A tyrosine in a loop, just ahead of a cluster of cysteines, marks this site on a DUF411 domain-containing protein from Rhizobiaceae.

The target's sequence: MKRRAFFCFAIGAALTPRAAAANEPEMVVHKDPYCGCCEAWASAFADAGFAVDVRDEKDMEAVKKGLKVPPTLQGCHTATVEGYFLEGHVPLDTAFRLLKEKPALAGLAVAGMPKGSLGMGTDPGASYDVMAIPKNGGLPYVYASVRPT

The starting design, a helical minibinder of 94 residues: GYLEERLEELHELERRLFKIESKYEYARRVDPREFREFERLLEEFEELYEELVERARREEYDDPKFLKRLRWAEMYGEVFRDALEELREKIRRQ

Structure prediction before any mutation:
């Protein structure tokens, strides 16, 4: 089994025909100018069919504060798509689930830069959570879990 | 300044290394020329990283943004070393 089996779904989904609708999901990615893993993450979403606009930011703290990203859940970059934020190395499959279900969330977060997360190589031993941040000020909770294979 | 210019060079190496890593992450076959390029780029990356660490230590340079970038580069180095071994394995099987 390939090391990124829980992510391969999203790459395969990017090869499926999209409806004739002209609108790809538009995503803005805010990153530090020197963040290489952020660029790798953004590229994976572009390959999966998102219309990605990458913006270098001099003050990422201001972006995260403005979107109310919890300080304990912050990653290297912050993306916005269809009114949600995606903080850090959120996997493609959880992003697709979010956009399909359209729950009452502010966004999703992966804290830090876990080795083997999307944009940080592959690691069969990767273990981390994707956290959901409720829109109404409730406590973050586990939206999805990545566990070793 | 010197440290900032060297950081920009480090970032460019990271971009090129990530591009090759991403291209072959799920591929079964690897172009031997791109494998050799990855090896060369990774050697350059590691040399530049060590130079930046040593110079910052010598100068007692403690800017928080600079130190954060060095921590990122250290984490990327682990990713790139693992990727190199995976690419090498794919080349051996070809």
């Amino acid at each position: 089994m390939k090391r990124r089996a829980f992510f391969c779904f999203a790459i395969g989904a990017a090869l499926t025909p999209r409806a004739a609708a002209a609108n790809e999901p538009e995503m803005v990615v805010h990153k530090d100018p020197y963040c290489g893993c952020c660029e790798a993450w953004a590229s994976a979403f572009a390959d999966a069919g998102f219309a990605v606009d990458v913006r270098d930011e001099k003050d990422m703290e201001a972006v995260k504060k403005g979107l109310k990203v919890p300080p304990t859940l912050q990653g290297c970059h912050t993306a916005t798509v269809e009114g949600y934020f995606l903080e850090g190395h959120v996997p493609l499959d959880t992003a697709f689930r979010l956009l399909k279900e359209k729950p009452a969330l502010a966004g999703l977060a992966v804290a830090g830069m876990p080795k083997g997360s999307l944009g940080m190589g592959t690691d069969p031993g990767a273990s981390y959570d994707v956290m959901a941040i409720p829109k109404n000020g409730g406590l973050p909770y586990v939206y999805a879990s990545v566990r070793p294979t | 300044g010197y440290l900032e210019e060297r950081l920009e060079e480090l970032h460019e190496l990271e971009r090129r290394l990530f591009k090759i890593e991403s291209k072959y992450e799920y591929a079964r076959r690897v172009d031997p020329r791109e494998f050799r390029e990855f090896e060369r780029l990774l050697e350059e990356f590691e040399e530049l990283y060590e130079e930046l660490v040593e110079r910052a230590r010598r100068e007692e340079y403690d800017d928080p943004k600079f130190l954060k970038r060095l921590r990122w580069a250290e984490m990327y180095g682990e990713v790139f070393r693992d990727a190199l071994e995976e690419l090498r394995e794919k080349i051996r099987r070809q």

The binder's first and third helices meet that tyrosine, target Tyr34, and its surroundings. However plausible, all structures and binding effects here are computed, not measured.

## Design 1: Positions 7, 22 and 26

Q: The binder edits are Leu7 to Gln, Ser22 to Tyr and Tyr26 to Glu. Only Ser22 reaches the target, grazing Ala40. Is this a downgrade from the start?

A: No, a predicted upgrade, and it becomes the running best. Tyr22 rests against target Ala44 and hydrogen-bonds to Asp47. Its longer reach may help, though no edit is isolated.

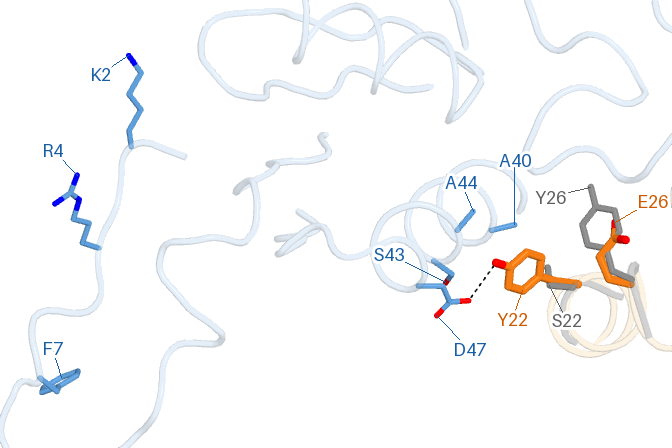
Ser22 to Tyr and Tyr26 to Glu (old side chains gray, new orange), with target residues including Ala40, Ala44 and Asp47 in blue. These views use one predicted model apiece and draw its polar contacts as dashes; the discussion ignores those that don't recur across predictions.

## Design 2: Position 18

Q: Phe18, in the first helix, covers target Gly36, Cys37 and Ala40. Does Phe18 to Arg weaken or strengthen binding?

A: It weakens predicted binding. Arginine keeps Gly36 and hydrogen-bonds to the target's Gly119 backbone, but leaves Cys37 and Ala40. This patch probably prefers a nonpolar ring.

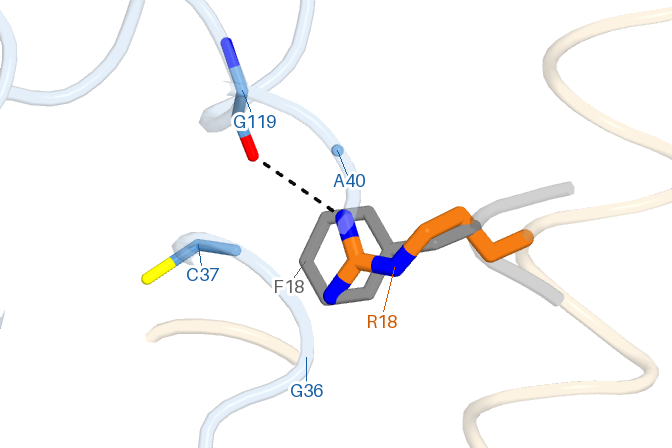
Phe18 to Arg, with target Gly36, Cys37, Ala40 and Gly119.

## Design 3: Position 65

Q: Lys65, in the third helix, hydrogen-bonds to the target's Lys58 backbone. True or false: Lys65 to Glu loosens binding.

A: False; predicted binding is roughly equal, and Lys65 stays. Glutamate sits near the similarly charged target Asp32, but binder Lys68 gains a salt bridge there, perhaps compensating.

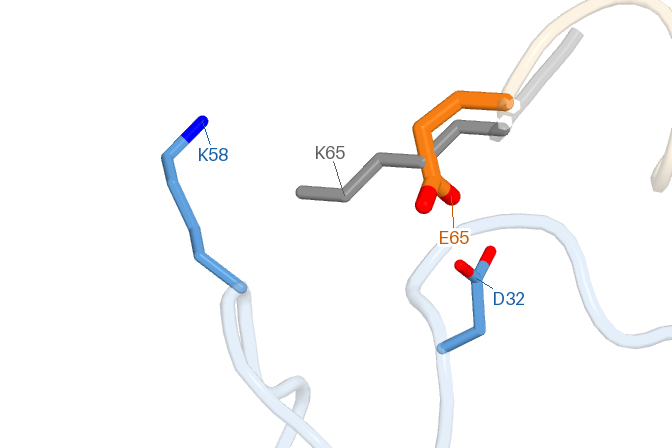
Lys65 to Glu, with target Asp32 and Lys58.

## Design 4: Positions 18, 69 and 76

Q: Binder Phe18 covers the target's Gly36 patch, Arg69 meets target Asp32 and Tyr34, and Tyr76 meets target Cys37 and Met120. Is combining Phe18 to Ala, Arg69 to Met and Tyr76 to Ser a downgrade?

A: Yes, a large predicted one. All three make faint contact at most, and the binder shifts. Losing two aromatic rings likely hollows out the interface.

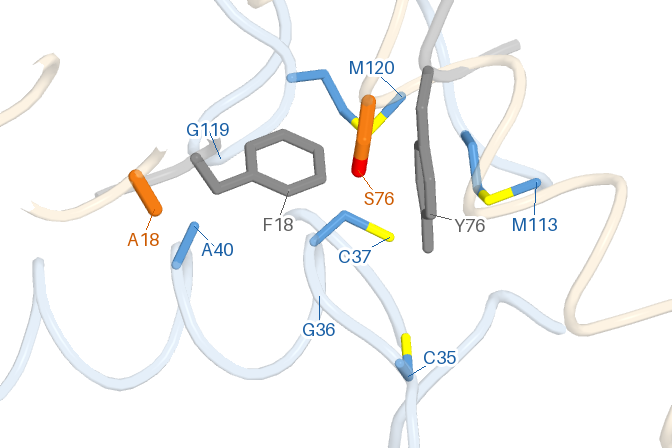
Tyr76 to Ser and Phe18 to Ala, with target Gly36, Cys37, Ala40 and Met120.

## Design 5: Position 14

Q: Glu14, in the first helix, brushes target Tyr34. Does Glu14 to Asn weaken or strengthen binding?

A: Neither; predicted binding is steady, and the edit is dropped. Asparagine only skims target Tyr34 and Gly36, suggesting a peripheral position.

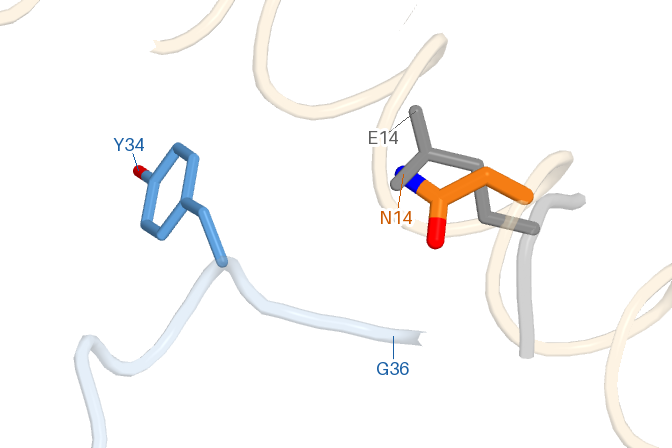
Glu14 to Asn, with target Tyr34 and Gly36.

## Design 6: Positions 21 and 75

Q: Binder Glu21 grazes target Gly121 and Thr122, while Met75 nestles against target Met113 and Met120. True or false: Glu21 to Val with Met75 to Gly binds less tightly.

A: True, as modelled. Valine still grazes Gly121, but glycine leaves both methionines. That loss, or glycine's tendency to loosen helices, is the likelier cause.

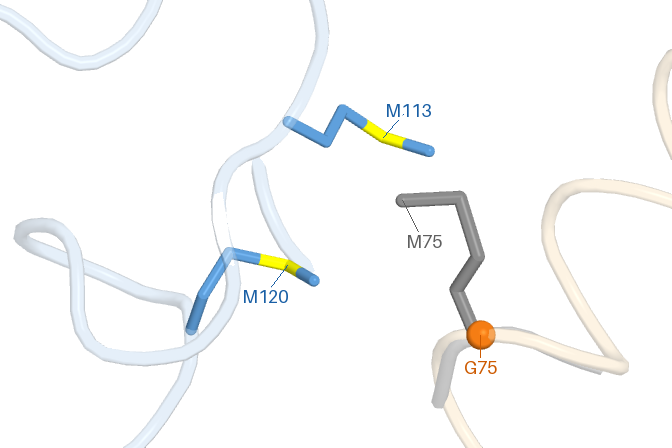
Met75 to Gly, with target Met113 and Met120.

## Design 7: Position 22

Q: Binder Tyr22 contacts target Ala44 and Asp47. Should Tyr22 to Glu count as a downgrade?

A: Yes, predicted binding falls sharply. Glutamate merely brushes target Ala40 and Ser43, and contacts with target Thr122 also go. Removing the ring and putting negative charge near Asp47 probably both hurt.

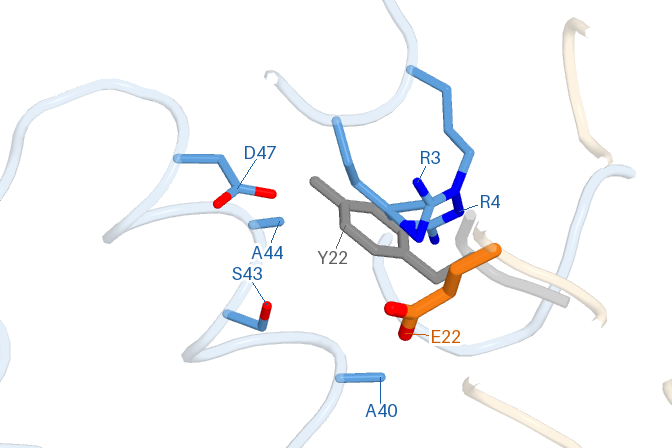
Tyr22 to Glu, with target Ala40, Ser43, Ala44 and Asp47.

## Design 8: Positions 8, 69 and 79

Q: Binder Glu8 and Arg69 touch target Tyr34, Arg69 also pairs with target Asp32, and Val79 meets target Met120. Do Glu8 to Asp, Arg69 to Tyr and Val79 to Asn weaken or strengthen binding?

A: They greatly weaken predicted binding. Asp8 and Tyr69 still reach Tyr34, but Arg69's salt bridge goes, and both Asn79 and binder Tyr76 leave Met120. Uncovering that methionine may contribute.

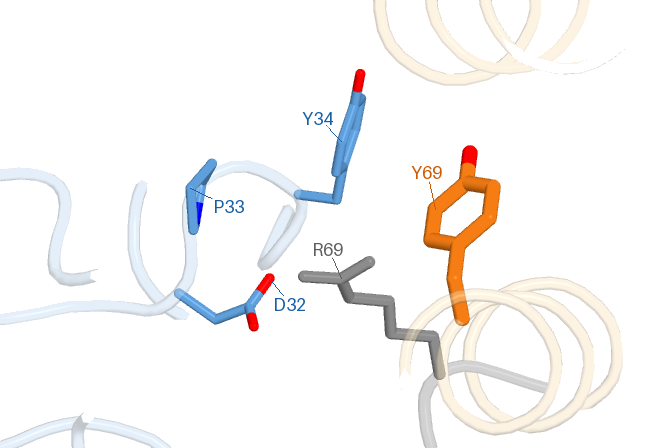
Arg69 to Tyr, with target Asp32, Pro33 and Tyr34.

## Design 9: Position 75

Q: Met75, in the third helix, lies against target Met113 and Met120. True or false: Met75 to Gln loosens binding.

A: False; predicted binding tightens, making this the running best. Glutamine keeps only Met113, so the contacts don't explain the gain.

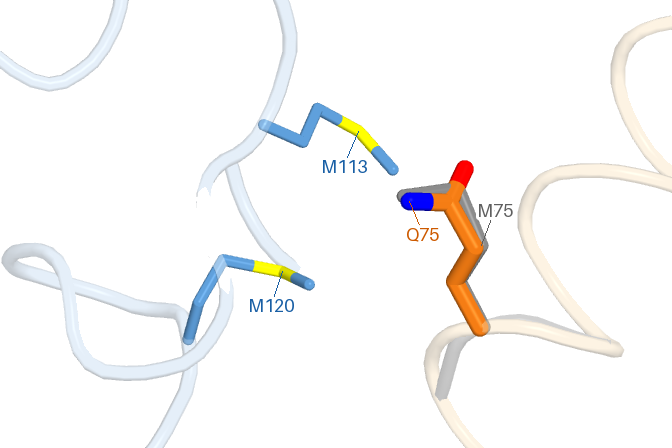
Met75 to Gln, with the old binder overlaid on the new pose beside target Met113 and Met120.

## Design 10: Position 25

Q: Glu25, in the first helix, leans on target Thr122. Is Glu25 to Ala a downgrade?

A: No, the prediction is a lateral move, and Glu25 stays. Alanine hardly reaches Thr122, so that contact seems to add little.

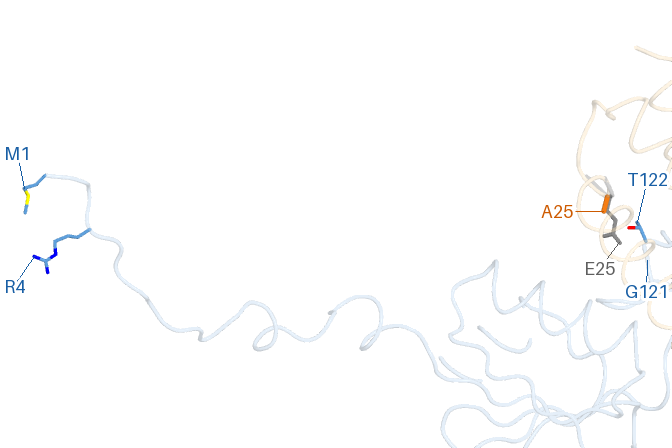
Glu25 to Ala, with target Gly121 and Thr122.

## Design 11: Position 49

Q: Tyr49, in the second helix, has no lasting target contact. Does Tyr49 to Phe weaken or strengthen binding?

A: Neither, as computed, so Tyr49 remains. Phenylalanine also stays clear of the target, which presumably makes the hydroxyl unimportant.

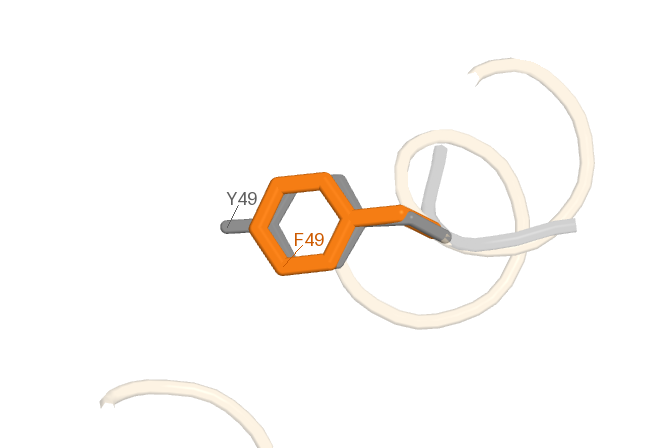
Tyr49 to Phe, with no target residue close enough to draw.

## Design 12: Positions 69 and 86

Q: In the third helix, Arg69 contacts target Asp32 and Tyr34, and Glu86 hydrogen-bonds to target Thr122. True or false: Arg69 to Phe with Glu86 to Gln binds less tightly.

A: False; it is predicted to bind far more tightly and becomes the running best. Phe69 lies against Tyr34, Gln86 keeps the hydrogen bond, and binder Lys68 pairs with Asp32. Ring-on-ring packing may help, but neither edit is isolated, and a ring at 69 does not rescue design 8.

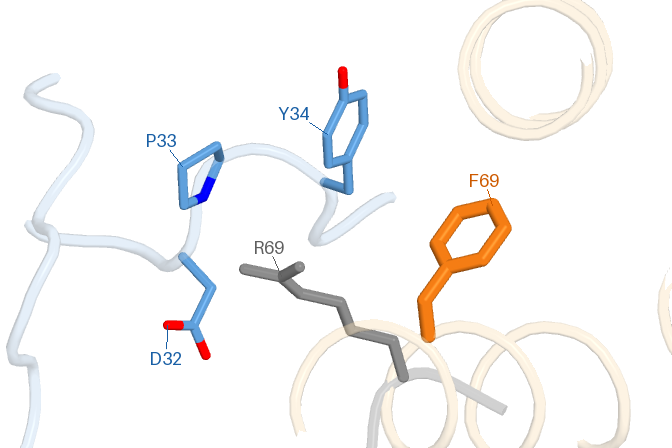
Arg69 to Phe, with target Asp32, Pro33 and Tyr34.

## Design 13: Position 68

Q: Binder Lys68 forms a salt bridge with target Asp32. Is Lys68 to Tyr a step down?

A: Yes, a steep one in the prediction. Tyrosine finds no stable contact, probably leaving Asp32 without a positive partner.

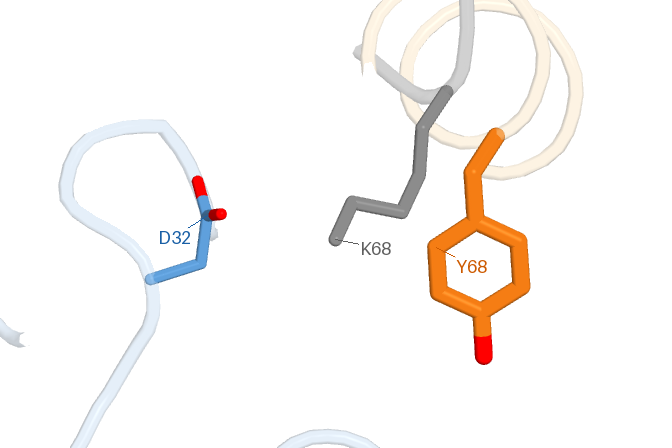
Lys68 to Tyr, with target Asp32.

## Design 14: Positions 7, 18 and 22

Q: Binder Gln7 now touches target Tyr34, Phe18 covers the target's Gly36 patch, and Tyr22 meets target Ala44. Do Gln7 to Phe, Phe18 to Lys and Tyr22 to Lys weaken or strengthen binding?

A: They weaken modelled binding greatly. Phe7 keeps Tyr34 and Lys22 pairs with target Asp47, but Lys18 only grazes target Ala40. A salt bridge apparently cannot replace the lost aromatic packing.

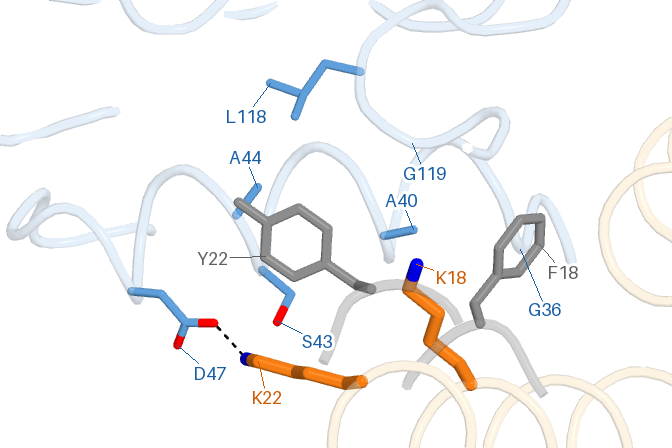
Phe18 to Lys and Tyr22 to Lys, with target Gly36, Ala40, Ala44 and Asp47.

## Design 15: Position 25 again

Q: Binder Glu25 still leans on target Thr122. True or false: Glu25 to Ala loosens the current running best's hold.

A: False; expected binding is about equal, and the edit is set aside. Alanine scarcely meets Thr122 and binder Gln86 lets go, but binder Glu21 hydrogen-bonds there instead, possibly compensating.

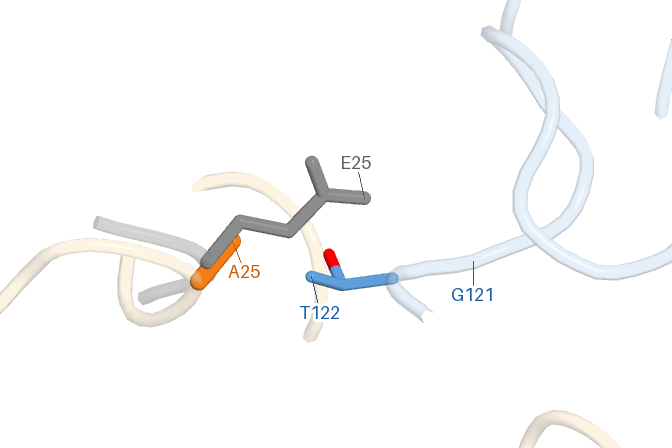
Glu25 to Ala, beside target Gly121 and Thr122.

## Design 16: Positions 11 and 68

Q: Binder His11 touches target Tyr34 and hydrogen-bonds to Glu39, while Lys68 pairs with target Asp32. Is His11 to Met with Lys68 to Arg a downgrade?

A: Yes, a large predicted one. Arginine keeps the salt bridge, and methionine touches target Tyr34, Gly36 and Glu39 without the hydrogen bond. That loss is a plausible cause, though either edit could be responsible.

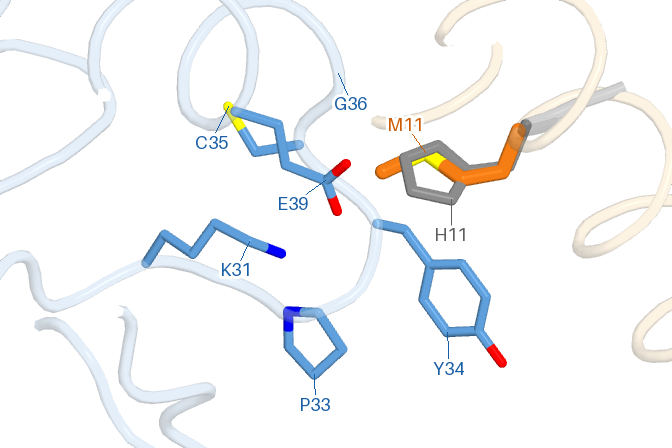
His11 to Met, with target Tyr34, Gly36 and Glu39.

## Design 17: Positions 82 and 86

Q: Binder Asp82 pairs with target Lys115, and Gln86 hydrogen-bonds to target Thr122. Do Asp82 to Leu and Gln86 to Ser weaken or strengthen binding?

A: They weaken computed binding. Both contacts vanish, likely because leucine is uncharged and serine short. Binder Glu78 picks up Lys115, apparently without making up the difference.

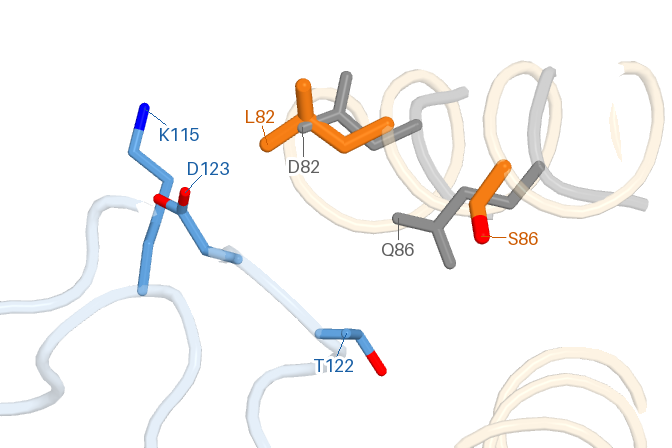
Asp82 to Leu and Gln86 to Ser, with target Lys115 and Thr122.

## What this target wants

The overall best is design 12, predicted to bind far better than the start. It carries Leu7 to Gln, Ser22 to Tyr, Tyr26 to Glu, Arg69 to Phe, Met75 to Gln and Glu86 to Gln.

Its sequence: GYLEERQEELHELERRLFKIEYKYEEARRVDPREFREFERLLEEFEELYEELVERARREEYDDPKFLKFLRWAEQYGEVFRDALEQLREKIRRQ

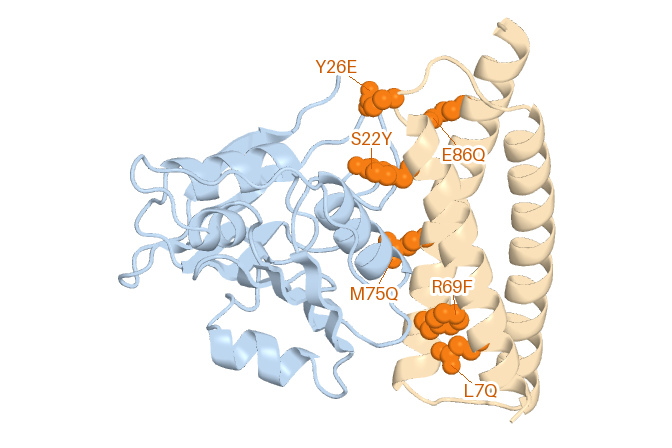
The final complex, with the target pale blue, the binder pale orange and changed side chains as orange spheres.

The predictions favor an aromatic binder face: Phe18 on target Gly36, Cys37 and Ala40, and Tyr22 on target Ala44. Phe69 and Trp72 meet target Tyr34, while Tyr76 and Val79 cover target Met120, though none of these four is tested alone.

Around that face, they favor matched polar partners, most clearly a positive charge at 68 for target Asp32. Combined edits also suggest keeping His11 for target Glu39, Asp82 for target Lys115 and a hydrogen-bonding side chain at 86 for target Thr122. Glutamine is preferred at binder position 75, while 14, 25, 49 and 65 tolerate the edits tried.

The changes to avoid, on these predictions, are trading the rings at 18 or 22 for charges, shrinking central side chains and leaving target Asp32 unpaired.